Client: The target is a (2Fe-2S)-binding protein from Sphingomonadaceae.

Target sequence: MGSADHIAEGQASVHAVGGWQVLLTRHEDAIVAVNDRCTHAAARLSTGRIRRGALMCPLHGARFDLADGHCIGGAYPALRRFPVRESDGVVEVAVPATPPGMDEMPVDH

Starting minibinder: SPSNRIYIVRKPDGEELLLYFANVSEERAREIIRRYVDGEIVGAEPASSELFRRIFERVRREAQ

Backbone model:
Amino acid sequence: MGSADHIAEGQASVHAVGGWQVLLTRHEDAIVAVNDRCTHAAARLSTGRIRRGALMCPLHGARFDLADGHCIGGAYPALRRFPVRESDGVVEVAVPATPPGMDEMPVDH
Amino acid sequence: SPSNRIYIVRKPDGEELLLYFANVSEERAREIIRRYVDGEIVGAEPASSELFRRIFERVRREAQ
């Protein structure tokens, strides 16, 4: 059974990988992997919503285009993206073995 | 039996990455890893709690 069957459009799941919090979703039939951290105030993006191909931060409503991670409107830096492959129904994600620094970790609000 | 699996992989330039597989068997993950040509990775091993601890300790020492 392939893990890719559980990664759907409009839904976000969070996966702990070595200290990284990786948000996985599907956008235009491709899997997207981004750091689960809003670039404005470090809120967990996984608690927000996905609407019209954008990931919306729950704290202040910053919107990030899932196609490339940029902040719509340009107010904040783009999301960090991770390499992701889908092969034979299996999803693989690559993250650095070095743990994230504080500037790449989400915080609770 | 399927589970989330993490492998630490080493690239030819010495960079280390974690490969994460969601809800797959060890056999299936190993099969995928074997498809990498020698030029993409030069080693791979399952990431254990002990291996993660050693990696984190090394990074902490180098940052000091």

Consultant: All structures and binding effects here are computed from modelled interfaces, not measured.

Client: What do the binder substitutions Y36→F and E40→T do in the first step?

Consultant: They are expected to reduce affinity greatly. In the parent sequence, Y36 hydrogen-bonds to target R85 and E92, and E40 forms a salt bridge with that arginine. The variant has no reliable binding position, perhaps because both the hydroxyl and the charge are gone.

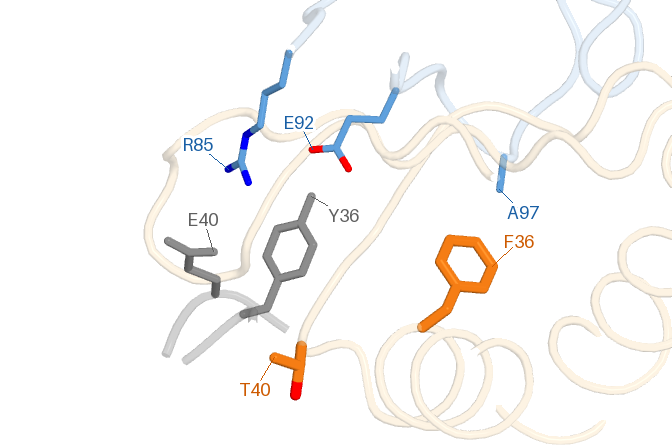
Y36→F and E40→T overlaid on the earlier pose near target R85, E92 and A97, with old side chains gray, new ones orange and target residues blue. These views use one predicted model apiece and draw its polar contacts as dashes; the discussion ignores those that don't recur across predictions.

Client: What about P2→R with L17→F?

Consultant: This is predicted to bind better and becomes the parent sequence. In its loop, R2 hydrogen-bonds to the backbone of target M1, where proline had no lasting contact. On strand 2, F17 rests against target A94, whereas leucine only grazed the surface. Either gain may offset the lost backbone bond between binder E16 and target A97.

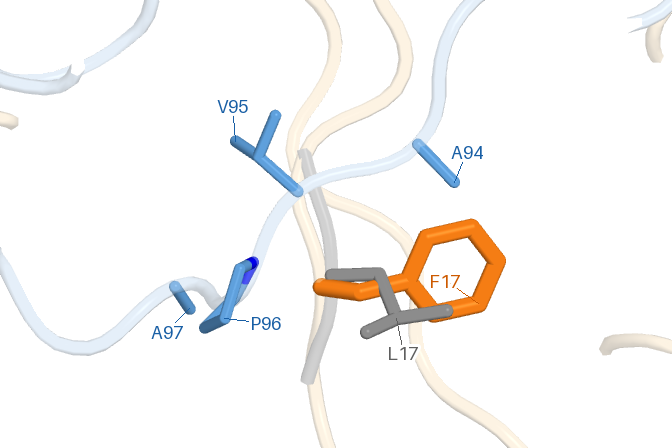
L17→F beside target A94, V95, P96 and A97.

Client: And R28→K with F56→Y?

Consultant: That is computed to be strongly unfavorable. On helix 1, K28 keeps the salt bridge to target D88 but loses arginine's packing against target V90. On helix 2, Y56 loses phenylalanine's contact with target P99. The binder shifts and its Y36 loses hydrogen bonds, so even conservative substitutions can have wider effects.

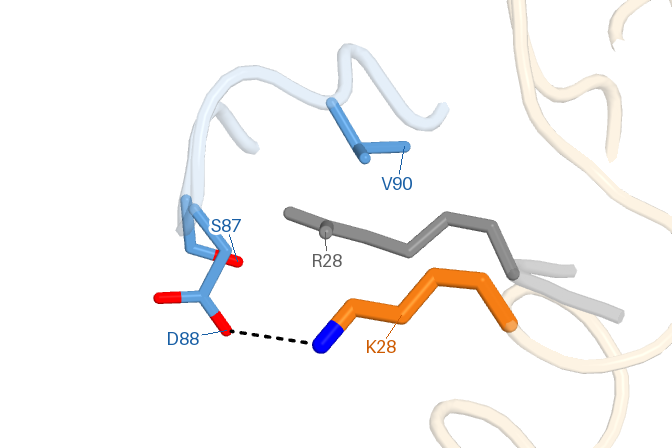
R28→K beside target S87, D88 and V90.

Client: Suppose R28→K comes with E40→V instead?

Consultant: It is a far poorer predicted binder, with no dependable placement. Lysine may lack arginine's reach across target V90. E40, on strand 3, has no persistent contact in this parent sequence, so contacts cannot explain any part valine plays.

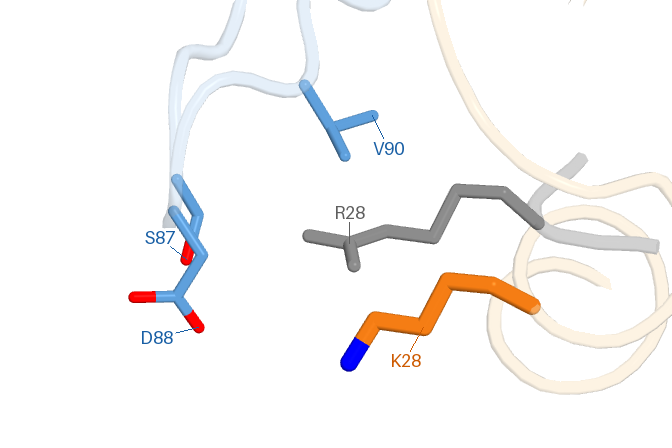
R28→K with target S87, D88 and V90 nearby.

Client: How do A22→G and F52→Y fare?

Consultant: They are predicted to be highly deleterious, leaving the binding position uncertain. The backbone of loop residue A22 normally bonds to target S3 and V91, while F52 on helix 2 lies against target G18. Glycine may loosen the loop, or the added hydroxyl may fit poorly.

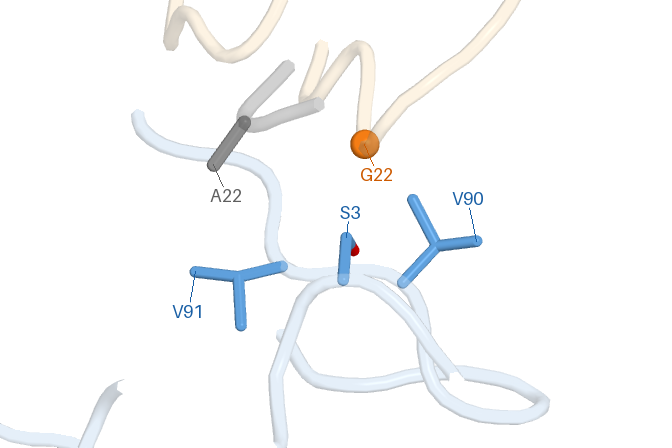
A22→G overlaid on the earlier pose near target S3, V90 and V91.

Client: What happens with L18→G and F52→K?

Consultant: Affinity is expected to fall sharply, and no trustworthy arrangement emerges. L18 on strand 2 nestles among target V17, V95 and A97, pairing its backbone with V95. Glycine removes that side chain and generally weakens strands, while lysine puts a charge where a ring covered target G18. Either could be responsible.

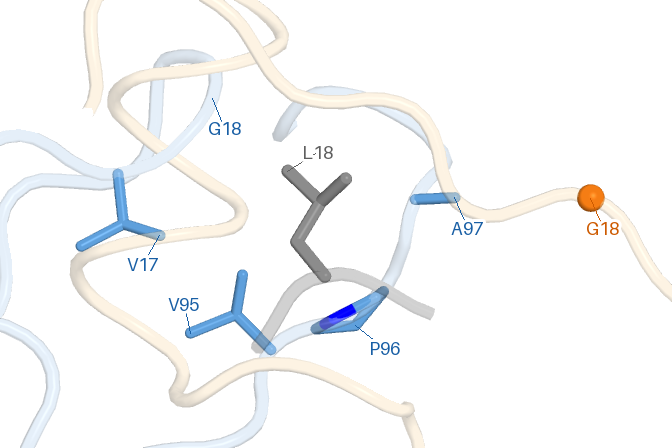
L18→G overlaid on the earlier pose near target V17, V95 and A97.

Client: And V24→N with I32→T?

Consultant: The variant is predicted to bind much worse. Loop residue V24 and helix 1 residue I32 both press against target V90. N24 loses that contact, T32 only brushes it, and the binder shifts. This suggests that the target's valine prefers substantial nonpolar neighbors.

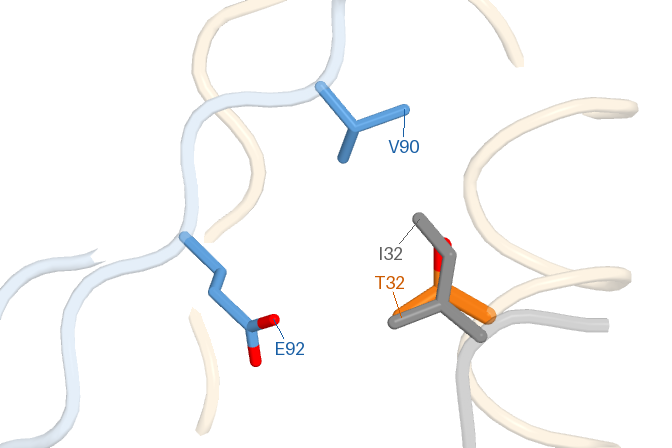
I32→T beside target V90 and E92.

Client: What does the step with A22→P and I32→Y give?

Consultant: It is expected to enhance affinity, and both substitutions join the parent sequence. P22 keeps the backbone bond to target S3 and, lacking an amide hydrogen, trades the one to target V91 for packing. Y32 still covers target V90 and adds packing and a hydrogen bond with target E92. Together these appear to outweigh losses that include binder R28's salt bridge and binder F17's contact with target A94.

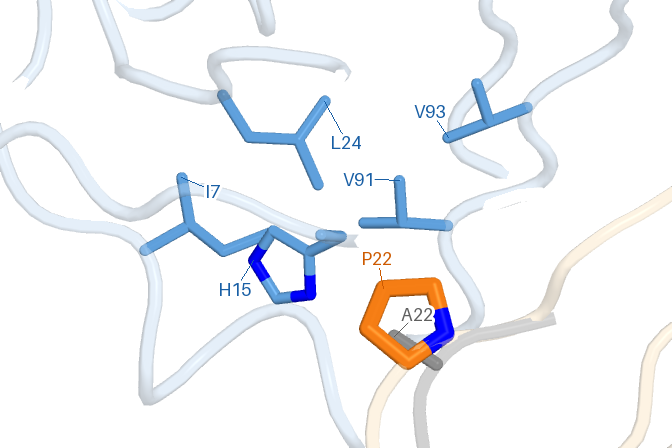
A22→P among target I7, H15, L24, V91 and V93.

Client: How about I6→L and N23→D?

Consultant: They are computed to be unfavorable. On strand 1, L6 meets target V17 as isoleucine did. In the loop, D23 stays against target S3 and adds a hydrogen bond to target H6. These contacts do not explain the decline.

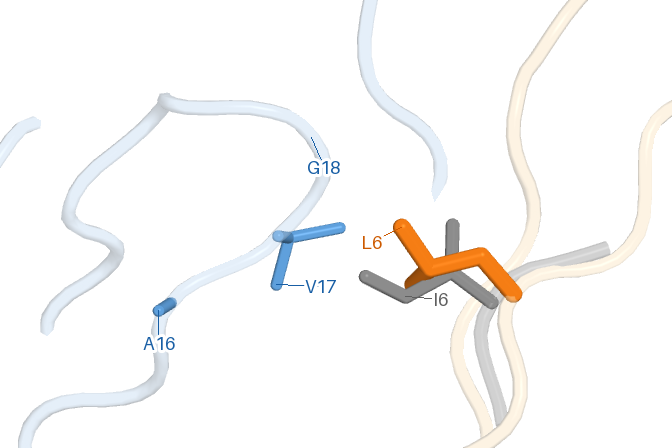
I6→L beside target A16, V17 and G18.

Client: And Y36→F with E62→A?

Consultant: That is predicted to be neutral, so the parent sequence stays. On helix 1, F36 keeps a backbone bond to target R85 but loses tyrosine's bond to target D88. Binder position 62, on helix 2, has no stable contact either way. The hydroxyl seems dispensable here, possibly because binder Y32 now engages target E92.

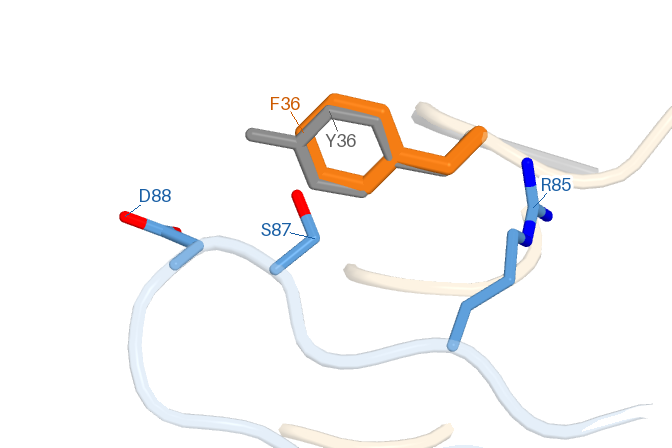
Y36→F beside target R85, S87 and D88.

Client: What follows from P22→D and E62→K?

Consultant: A much poorer predicted binder. Yet D22 bonds to target H6, touches target I7 and V91, and restores the backbone bond to V91, while K62 makes no lasting contact. The contacts offer no clear cause, though placing a carboxylate among hydrophobic side chains may be costly.

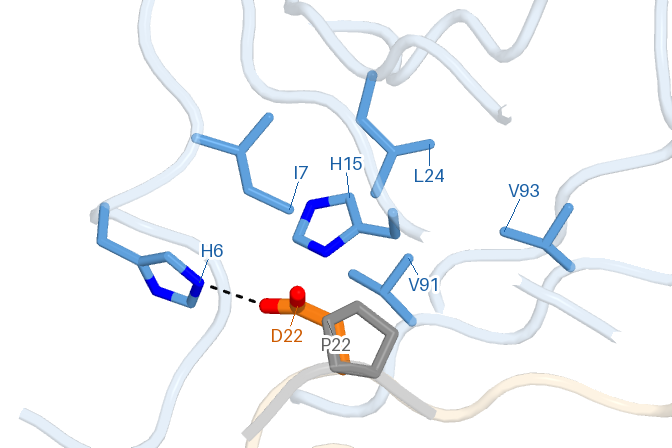
P22→D among target H6, I7, V91 and their neighbors.

Client: What about E16→Q with R28→F?

Consultant: This step is expected to reduce affinity substantially. Binder position 16, on strand 2, only skims target A97 either way. F28 loses arginine's hydrogen bond to the backbone of target D88 and its packing against target V90, making it the likelier cause. Binder Y36 also loses its bond to target R85.

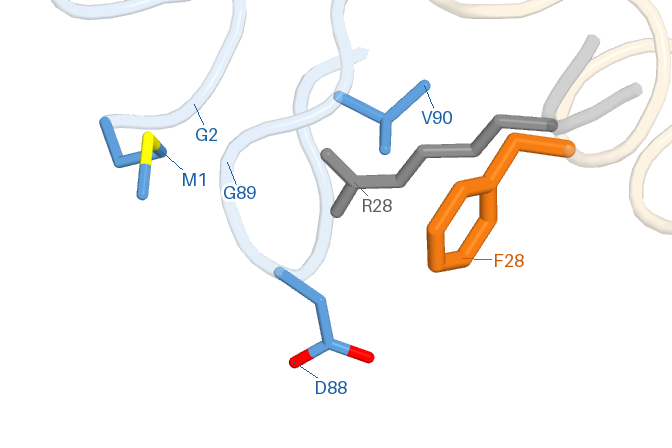
R28→F near target D88, G89 and V90.

Client: And Y20→Q with N23→S?

Consultant: They are predicted to be severely deleterious, and the binder cannot be placed with confidence. Y20 on strand 2 lies across target H15 and V17, hydrogen-bonds to that histidine and pairs its backbone with target V93. Glutamine probably cannot replace the ring's broad surface, although shortening N23, which touches target S3, may contribute.

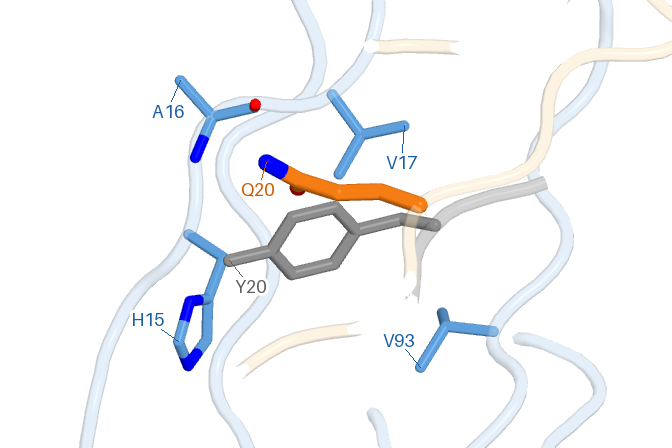
Y20→Q beside target H15, A16, V17 and V93.

Client: How do I6→T and F21→M compare?

Consultant: Predicted binding is about the same, and neither is kept. T6 still reaches target V17. In the loop, M21 retains phenylalanine's contact with target E92 but not with target V90. Gains elsewhere, including binder F17 against target A94, may compensate.

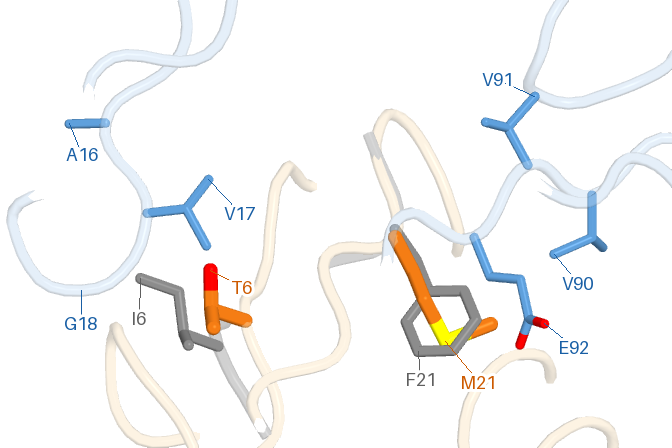
I6→T and F21→M near target V17, V90 and E92.

Client: What do V24→L and A63→W do?

Consultant: The pair is predicted to bind worse. L24 still touches target V90, but W63 on helix 2 loses alanine's contact with target M102. Binder N23 gains hydrogen bonds while binder R28 and Y36 lose bonds to target D88 and R85, so the extra bulk may disturb the fit.

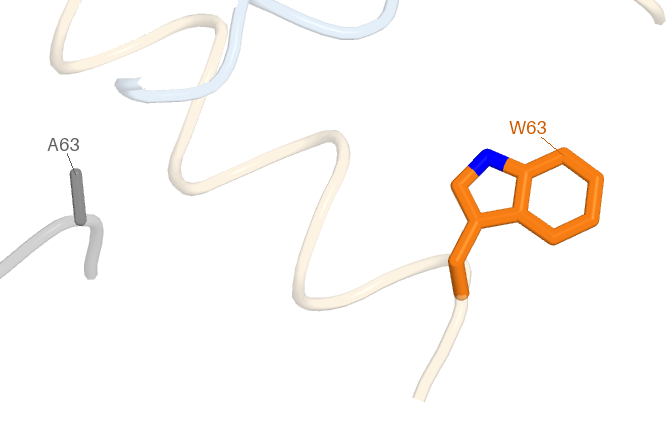
A63→W with the old binder overlaid on the new pose and no target residue close enough to draw.

Client: And L19→Q with F52→M?

Consultant: That is computed to be unfavorable. On strand 2, L19 sits against target E92 and A94, which glutamine hardly reaches. M52 keeps the ring's contacts with target G18 and G19. Lost leucine packing is a plausible cause, despite new hydrogen bonds elsewhere, but the substitutions are not separated.

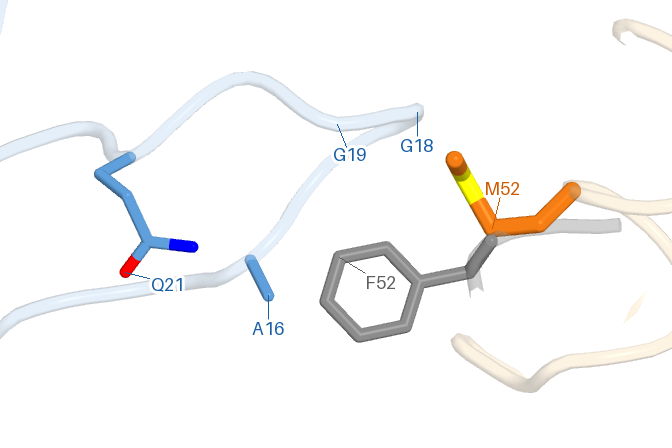
F52→M beside target A16, G18, G19 and Q21.

Client: Which design comes out best overall?

Consultant: The one carrying P2→R, L17→F, A22→P and I32→Y. It is predicted to bind far better than the start, with a confidently modelled interface.

Final sequence: SRSNRIYIVRKPDGEEFLLYFPNVSEERAREYIRRYVDGEIVGAEPASSELFRRIFERVRREAQ

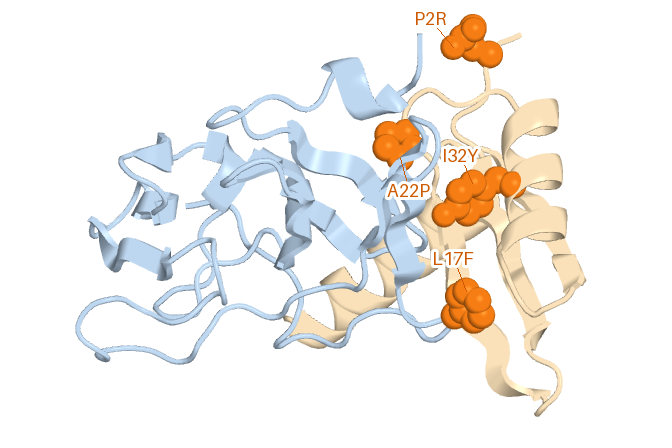
The final complex, with the target pale blue, the binder pale orange and the side chains changed from the start as orange spheres.

Client: So what does this target want from a binder?

Consultant: The predictions favor a strand that pairs with the backbone of target V93 and V95, carrying nonpolar L18 and L19 and an aromatic Y20 against target H15 and V17. They favor binder P22 against target V91, a compact nonpolar V24 against target V90, and side chains that both pack and hydrogen-bond nearby: binder R28 toward target D88 and binder Y32 toward target E92. On helix 2, nonpolar F52 covers target G18 and G19.

Binder T6, M21 and F36 appear tolerated in the final background. The predictions argue against glycine at binder positions 18 or 22, aspartate at 22, small polar residues at 24 and 32, and replacing Y20 or R28. Because the substitutions come in pairs, each single-position preference remains an inference.